The target is an XRRM domain-containing protein from Glomeraceae.

Target sequence: MDCWPPKNGESSTAAQKYSERSSTCDSSNRVIMLQGLDPNSTQSRIKKAFEDNGLKVTVDYQRDETIGYVHLHLPMAKEVVNRITTSGGLRIGSEYVVLRALEGTEEVMYWSVYAAANLPTSLRSPDYGD

Starting binder: GESDFNFSAKEWIKFTLEQMMRMLRLMEADGAASPELLEELKELMREVTNGGGASREDVRRRLRRILPKIIMVRREHRRRRAQ

Every structure and every shift in binding described here comes from computation, not measurement.

Q: What happens on changing the binder's threonine 16 to phenylalanine, methionine 23 to leucine and arginine 64 to histidine?

A: Predicted binding is far weaker, so the starting binder remains the working design. In a shifted pose, Phe16 packs on target Met109 and Val113 but cannot make threonine's hydrogen bond to Ser112. Leu23 loses target Thr105 and Met109. His64 hydrogen-bonds to target Asp60, Gln62 and Tyr69, which may not replace arginine's salt bridges to Asp60 and Glu65.

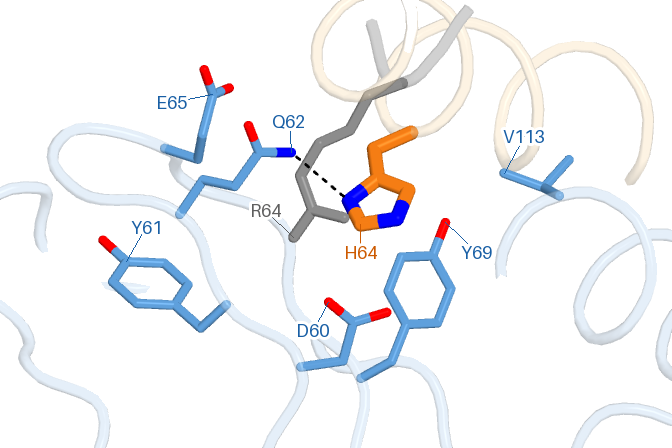
Arginine 64 to histidine near target Asp60, Gln62 and Tyr69, with the old side chain gray, the new one orange and target residues blue. In every panel, a dashed line is a polar contact in that particular model; the text counts only contacts that most of the models share.

Q: What about glutamine 19 to tryptophan with arginine 64 to threonine?

A: The design underperforms in silico and is dropped. The pose shifts, and Trp19, on the binder's first helix, packs on target Thr105, Val108 and Met109. On the third helix, short, neutral Thr64 only grazes the target. Losing arginine's salt bridges may outweigh the added packing.

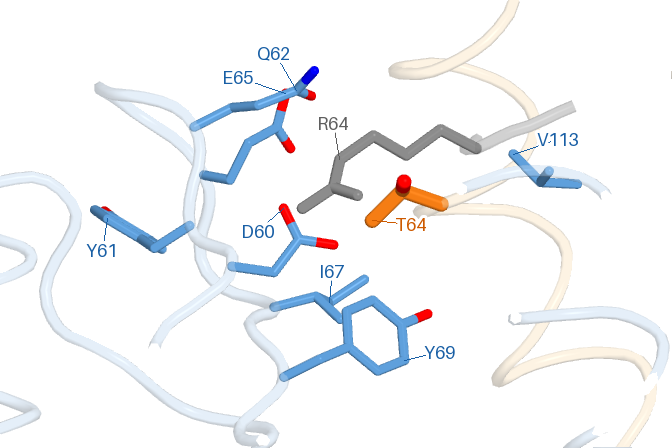
Arginine 64 to threonine near target Asp60, Gln62 and Glu65.

Q: How does glutamate 11 to arginine fare with arginine 60 to isoleucine?

A: Predicted affinity rises, and this becomes the working design. Binder Arg60 packed on target Ala117, while Ile60 covers Ala116 too, although binder Arg64 loses its bridge to target Glu65. A branched hydrocarbon plausibly suits these small nonpolar residues. Position 11 makes no steady contact either way, but its charge reversal could contribute.

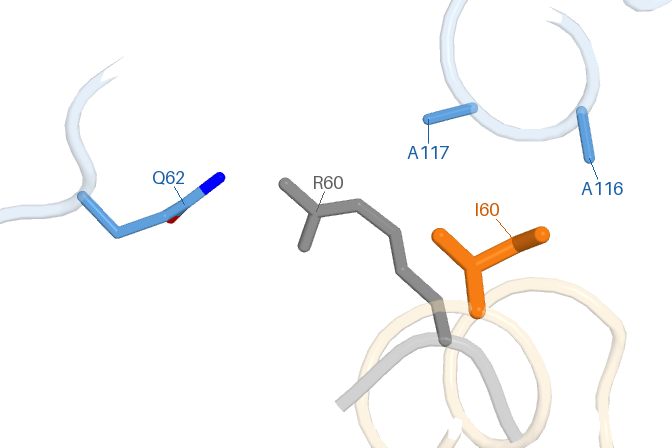
Arginine 60 to isoleucine beside target Ala116 and Ala117.

Q: What follows from leucine 63 to phenylalanine and arginine 65 to methionine?

A: A predicted loss, and neither change stays. Phe63 keeps leucine's contact with target Val113 and adds Ala116, while Met65 gives up a salt bridge to target Glu65. Binder Met23 also loses target Thr105, so the ring may be too bulky to sit comfortably between the helices.

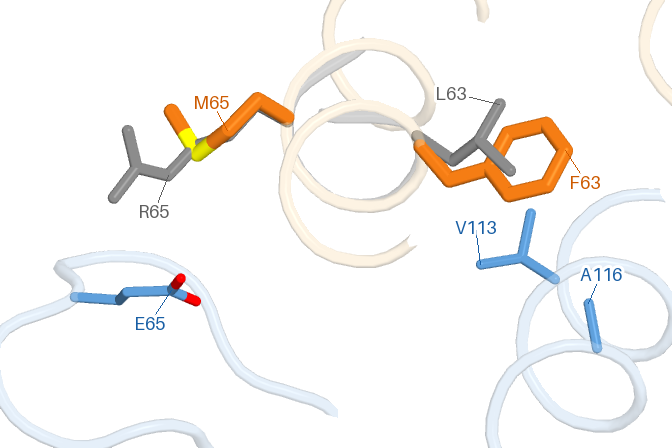
Leucine 63 to phenylalanine and arginine 65 to methionine near target Val113, Ala116 and Glu65, with the old binder laid onto the new pose.

Q: Suppose asparagine 6 goes to valine, arginine 65 to valine and methionine 72 to alanine?

A: Predicted binding is about level, and the working design stands. The pose shifts, and none of the new residues holds a steady contact. Binder Asn6 only brushed target Pro120, but Arg65's bridge to target Glu65 and Met72's packing on target Arg100 also go, suggesting both are dispensable.

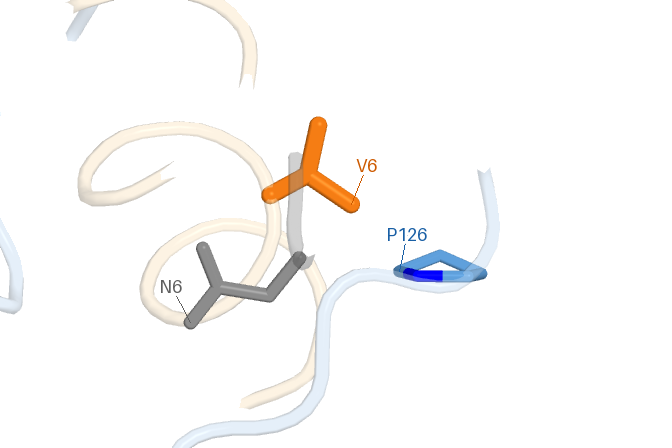
Asparagine 6 to valine near target Pro126, with the old binder laid onto the new pose.

Q: What comes of phenylalanine 15 to alanine, arginine 65 to glutamate and leucine 67 to lysine?

A: Predicted affinity falls sharply, and the design is discarded. No reliable pose emerges, so only the old contacts offer clues. Lysine puts a charge where binder Leu67 packed on target Met109 and Tyr110, and the new glutamate could repel target Glu65. Binder Phe15 only grazed target Ser112.

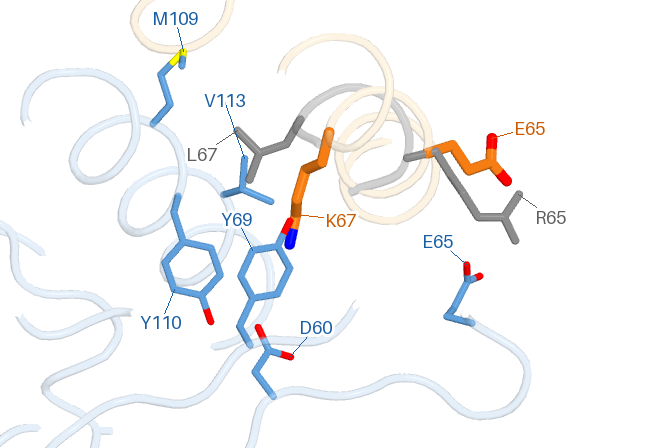
Leucine 67 to lysine and arginine 65 to glutamate near target Met109, Tyr110 and Glu65, with the variant laid onto the earlier pose.

Q: How about glutamine 19 to glutamate, arginine 56 to leucine and leucine 67 to tyrosine?

A: Predicted binding is weaker, so nothing carries forward. Glu19 packs on target Met109, and Tyr67 extends leucine's contacts to target Tyr69, Leu102 and the Glu106 backbone. Leu56, however, loses arginine's packing on target Pro120 and its hydrogen bonds to the Ala116 and Leu119 backbone, which may cost more.

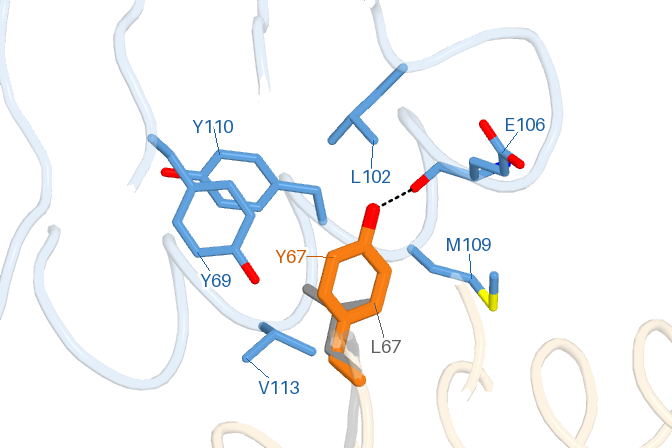
Leucine 67 to tyrosine among target Tyr69, Leu102, Met109 and Tyr110.

Q: What do arginine 56 to isoleucine, isoleucine 60 to tryptophan and methionine 72 to threonine do?

A: Together they underperform in silico and are set aside. In a shifted pose, Trp60 adds target Gln62 and Val113 to the alanine pair, while Thr72 leaves target Arg100. Ile56 makes no steady contact, again hinting that arginine's reach and hydrogen bonds help here.

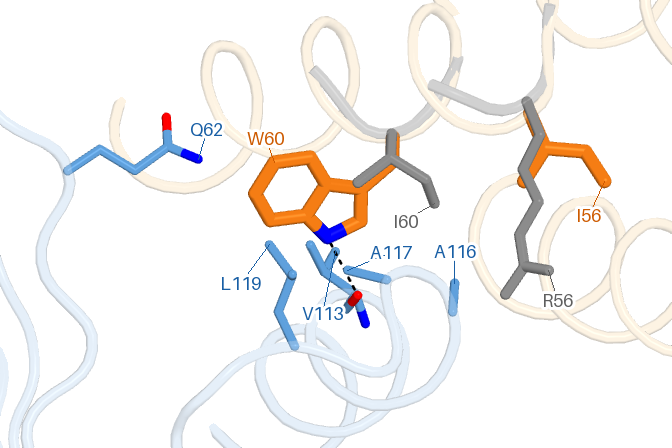
Isoleucine 60 to tryptophan and arginine 56 to isoleucine near target Val113, Ala116 and Ala117, with the old binder laid onto the new pose.

Q: What if arginine 56 becomes tyrosine, arginine 64 glutamate and arginine 74 asparagine?

A: The predicted loss is large, and the arginines stay. The complex cannot be modelled with confidence. Binder Arg56 had held the target's backbone, while Arg64 and Arg74 paired with target Asp60 and Glu106. Removing these partners and placing an acid near Asp60 probably spoils the charge match.

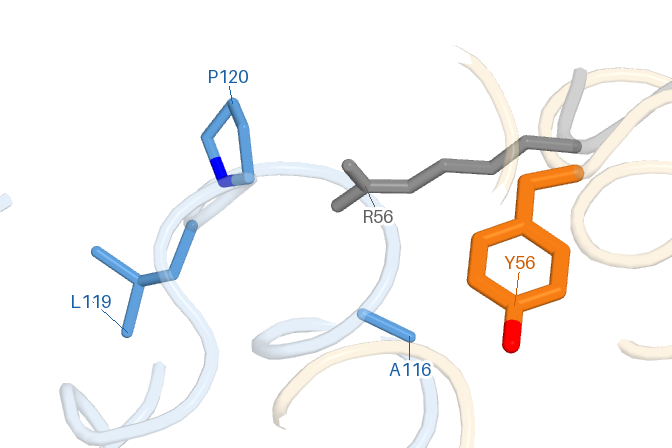
Arginine 56 to tyrosine near target Ala116, Leu119 and Pro120, with the variant laid onto the earlier pose.

Q: Where do leucine 63 to tyrosine, proline 68 to alanine and arginine 78 to tyrosine lead?

A: To much weaker predicted binding, leaving the working design as it is. No dependable pose is found. Tyr63 might crowd target Val113, and Tyr78 cannot make arginine's salt bridge to target Glu103. Binder Pro68 had packed on target Ile67, but its share in the result is unclear.

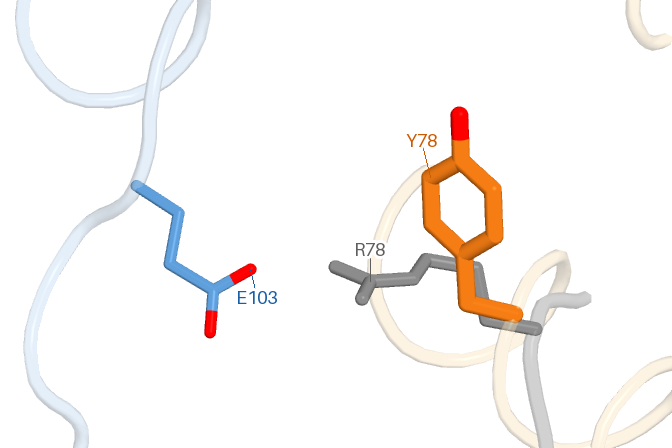
Arginine 78 to tyrosine near target Glu103, with the variant laid onto the earlier pose.

Q: What about tryptophan 12 to phenylalanine, proline 68 to alanine and arginine 75 to lysine?

A: This design outperforms the working design in silico and replaces it. The pose shifts, and Phe12 retains target Ser112, Ala115 and Ala116 while adding Leu119. Binder Phe15 and Gln19 now pack on target Val108 and Met109, so the smaller ring may help the first helix settle. Ala68 still meets target Ile67. Lys75 packs on target Arg100, giving up bonds to Ala101 and Glu106 but perhaps easing repulsion between positive charges. No change can be credited alone.

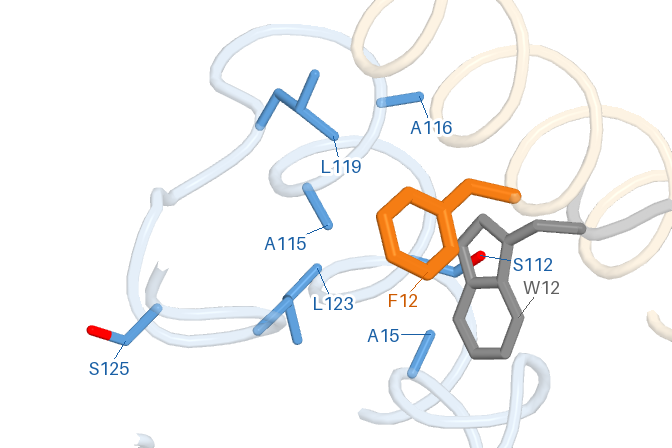
Tryptophan 12 to phenylalanine beside target Ser112, Ala115, Ala116 and Leu119.

Q: How do isoleucine 60 to arginine, methionine 72 to isoleucine and histidine 77 to asparagine fare?

A: Predicted affinity falls, and none is kept. The pose shifts and Arg60 loses target Ala116, consistent with isoleucine fitting better. Ile72 keeps target Gln35 and trades Ile67 for Met33, while position 77 still has no steady contact. Binder Phe15 also slips off the target.

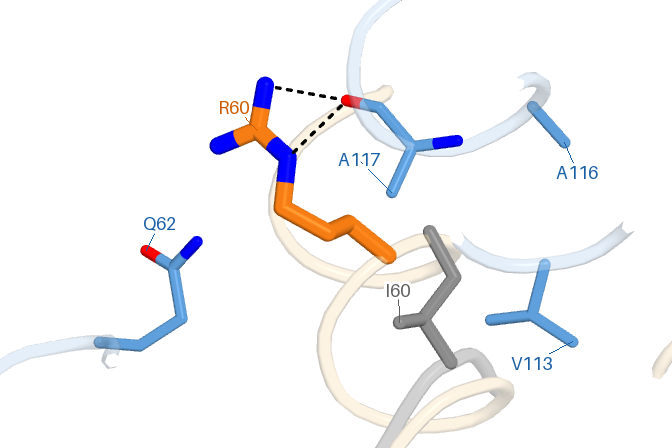
Isoleucine 60 to arginine beside target Ala116 and Ala117.

Q: What follows from serine 8 to alanine, leucine 63 to tryptophan and arginine 78 to tyrosine?

A: The design underperforms badly in silico and is dropped. Ala8 loses a faint contact with target Leu119, and Tyr78 forfeits the bridge to target Glu103. Trp63 adds target Ala116, but the pose shifts, and binder Phe15 loses its packing and Phe12 its backbone hydrogen bond. Every aromatic tried at 63 accompanies a predicted loss, suggesting limited room.

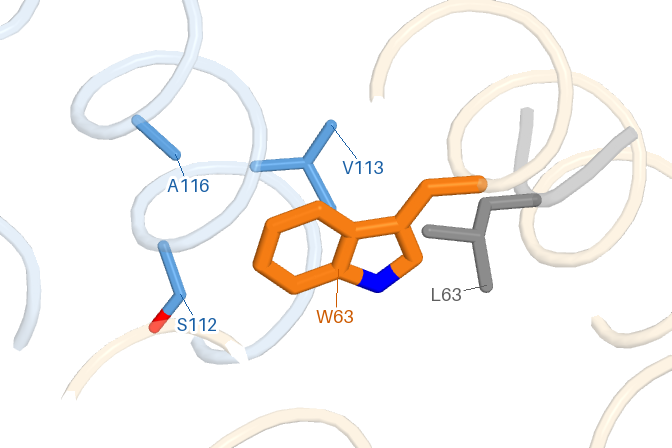
Leucine 63 to tryptophan against target Ser112, Val113 and Ala116.

Q: Suppose phenylalanine 5 goes to tyrosine, serine 8 to tyrosine and isoleucine 60 to valine?

A: Predicted binding weakens, so the working design holds. Near the binder's N-terminus, Tyr5 trades target Leu119 for Pro120, and Tyr8 reaches target Leu123. Val60, a carbon smaller than isoleucine, keeps target Ala117 but seems too short for Ala116.

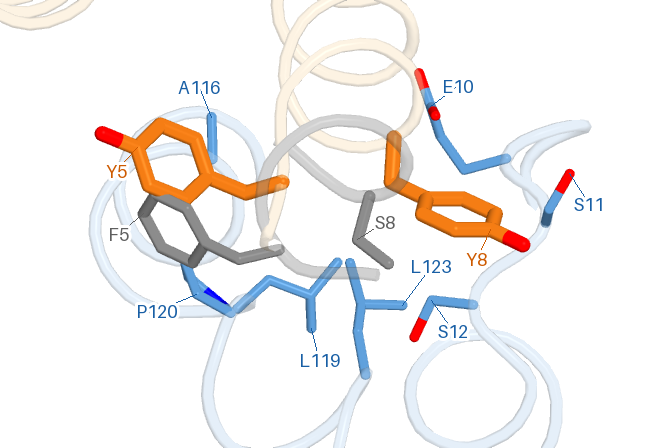
Phenylalanine 5 to tyrosine and serine 8 to tyrosine near target Leu119, Pro120 and Leu123.

Q: What happens with isoleucine 13 to leucine, lysine 75 to arginine and arginine 78 to glutamate?

A: The result is a predicted loss, and the changes are discarded. Leu13, like isoleucine, only skims target Ala116. Arg75 gains salt bridges to target Glu103 and Glu106 but sits near positive Arg100. Glu78 turns an attraction to target Glu103 into a repulsion, so like charges may outweigh the new bridges.

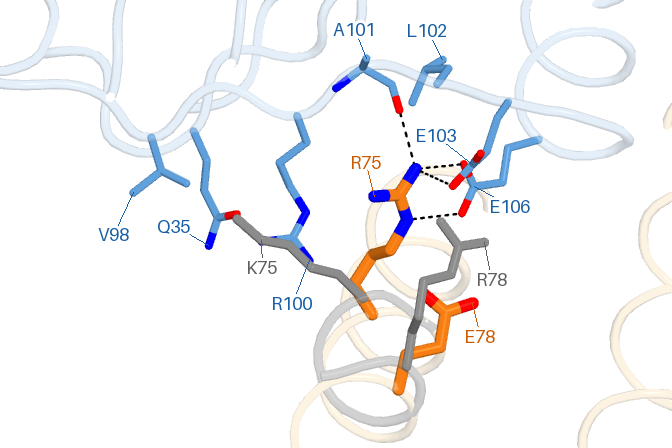
Lysine 75 to arginine and arginine 78 to glutamate near target Arg100, Glu103 and Glu106.

Q: How about serine 8 to glycine, alanine 9 to proline and isoleucine 71 to alanine?

A: Predicted affinity drops, and the design is not kept. In a shifted pose, Gly8 still grazes target Leu119, and Pro9 packs on target Ala116 and Leu119. Binder Ile71 nestled among target Met33, Arg100, Leu102 and Glu106, whereas Ala71 reaches only Met33, probably leaving a gap. Glycine and proline may also unsettle the first helix.

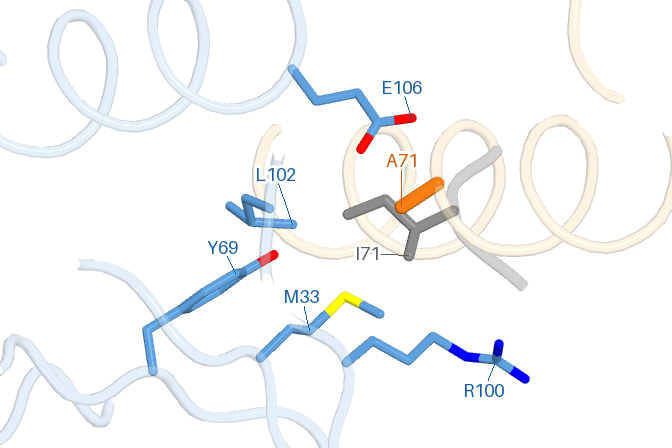
Isoleucine 71 to alanine among target Met33, Arg100, Leu102 and Glu106.

Q: What comes of phenylalanine 12 to methionine, leucine 67 to glycine and methionine 72 to arginine?

A: Predicted binding is far weaker, and the working design stays. With no trustworthy pose, the causes are uncertain. Met12 replaces a well-packed ring, Gly67 has no side chain to offer target Met109 and Tyr110, and Arg72 brings a charge where methionine lay against target Gln35 and Ile67.

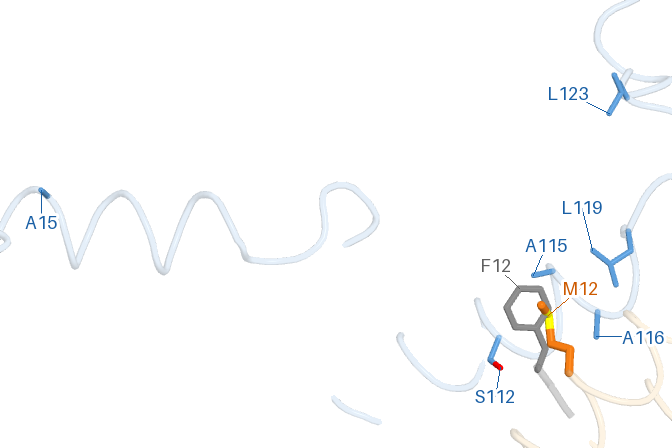
Phenylalanine 12 to methionine near target Ser112, Ala115, Ala116 and Leu119.

Q: What do methionine 23 to serine and isoleucine 60 to methionine do?

A: They underperform in silico and are set aside. Ser23 keeps target Met109 but loses Thr105. Met60 meets the same target alanines as isoleucine, so its contacts explain little. The pose shifts and binder Phe15 loses target Val108 and Ser112, suggesting a less snugly seated first helix.

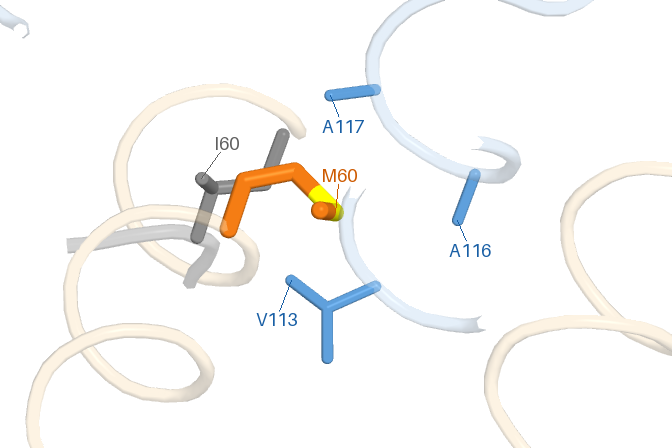
Isoleucine 60 to methionine beside target Val113, Ala116 and Ala117.

The best design overall carries glutamate 11 to arginine, tryptophan 12 to phenylalanine, arginine 60 to isoleucine, proline 68 to alanine and arginine 75 to lysine. It outperforms the starting binder in silico, with a confidently modelled interface.

Final binder: GESDFNFSAKRFIKFTLEQMMRMLRLMEADGAASPELLEELKELMREVTNGGGASREDVIRRLRRILAKIIMVRKEHRRRRAQ

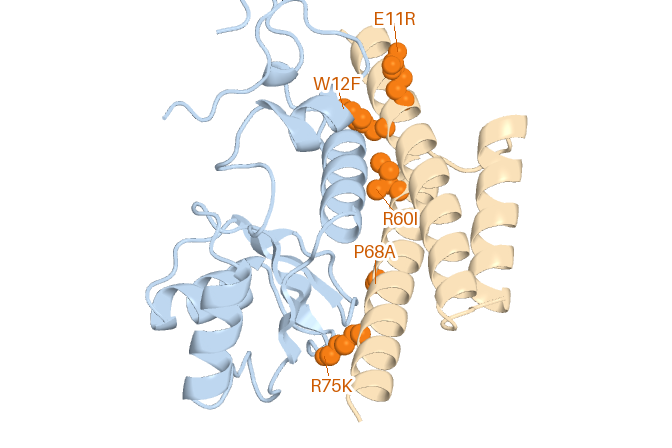
The whole final complex, with the target pale blue, the binder pale orange and side chains that differ from the start as orange spheres.

Since changes always come in groups, advice on any one position is an inference. The predictions favor nonpolar packing along the target helix from Thr105 to Ala117. The binder's first helix supplies phenylalanines at 12 and 15, methionines at 20 and 23, and a small hydrogen-bonding threonine at 16 for target Ser112. Its third helix needs medium aliphatic side chains: Ile60 on target Ala116 and Ala117, Leu63 on Val113, Leu67 on Met109 and Tyr110, and Ile71 beside Met33 and Leu102.

Around this core, the predictions favor binder arginines at 64, 74 and 78, facing target Asp60, Glu106 and Glu103, and lysine at 75 beside target Arg100. Binder Arg56 also seems worth keeping, while positions 65 and 72 look more tolerant. They disfavor aromatics at binder position 63, charge or glycine at 67, a shrunken side chain at 71, and acids facing the target's acids.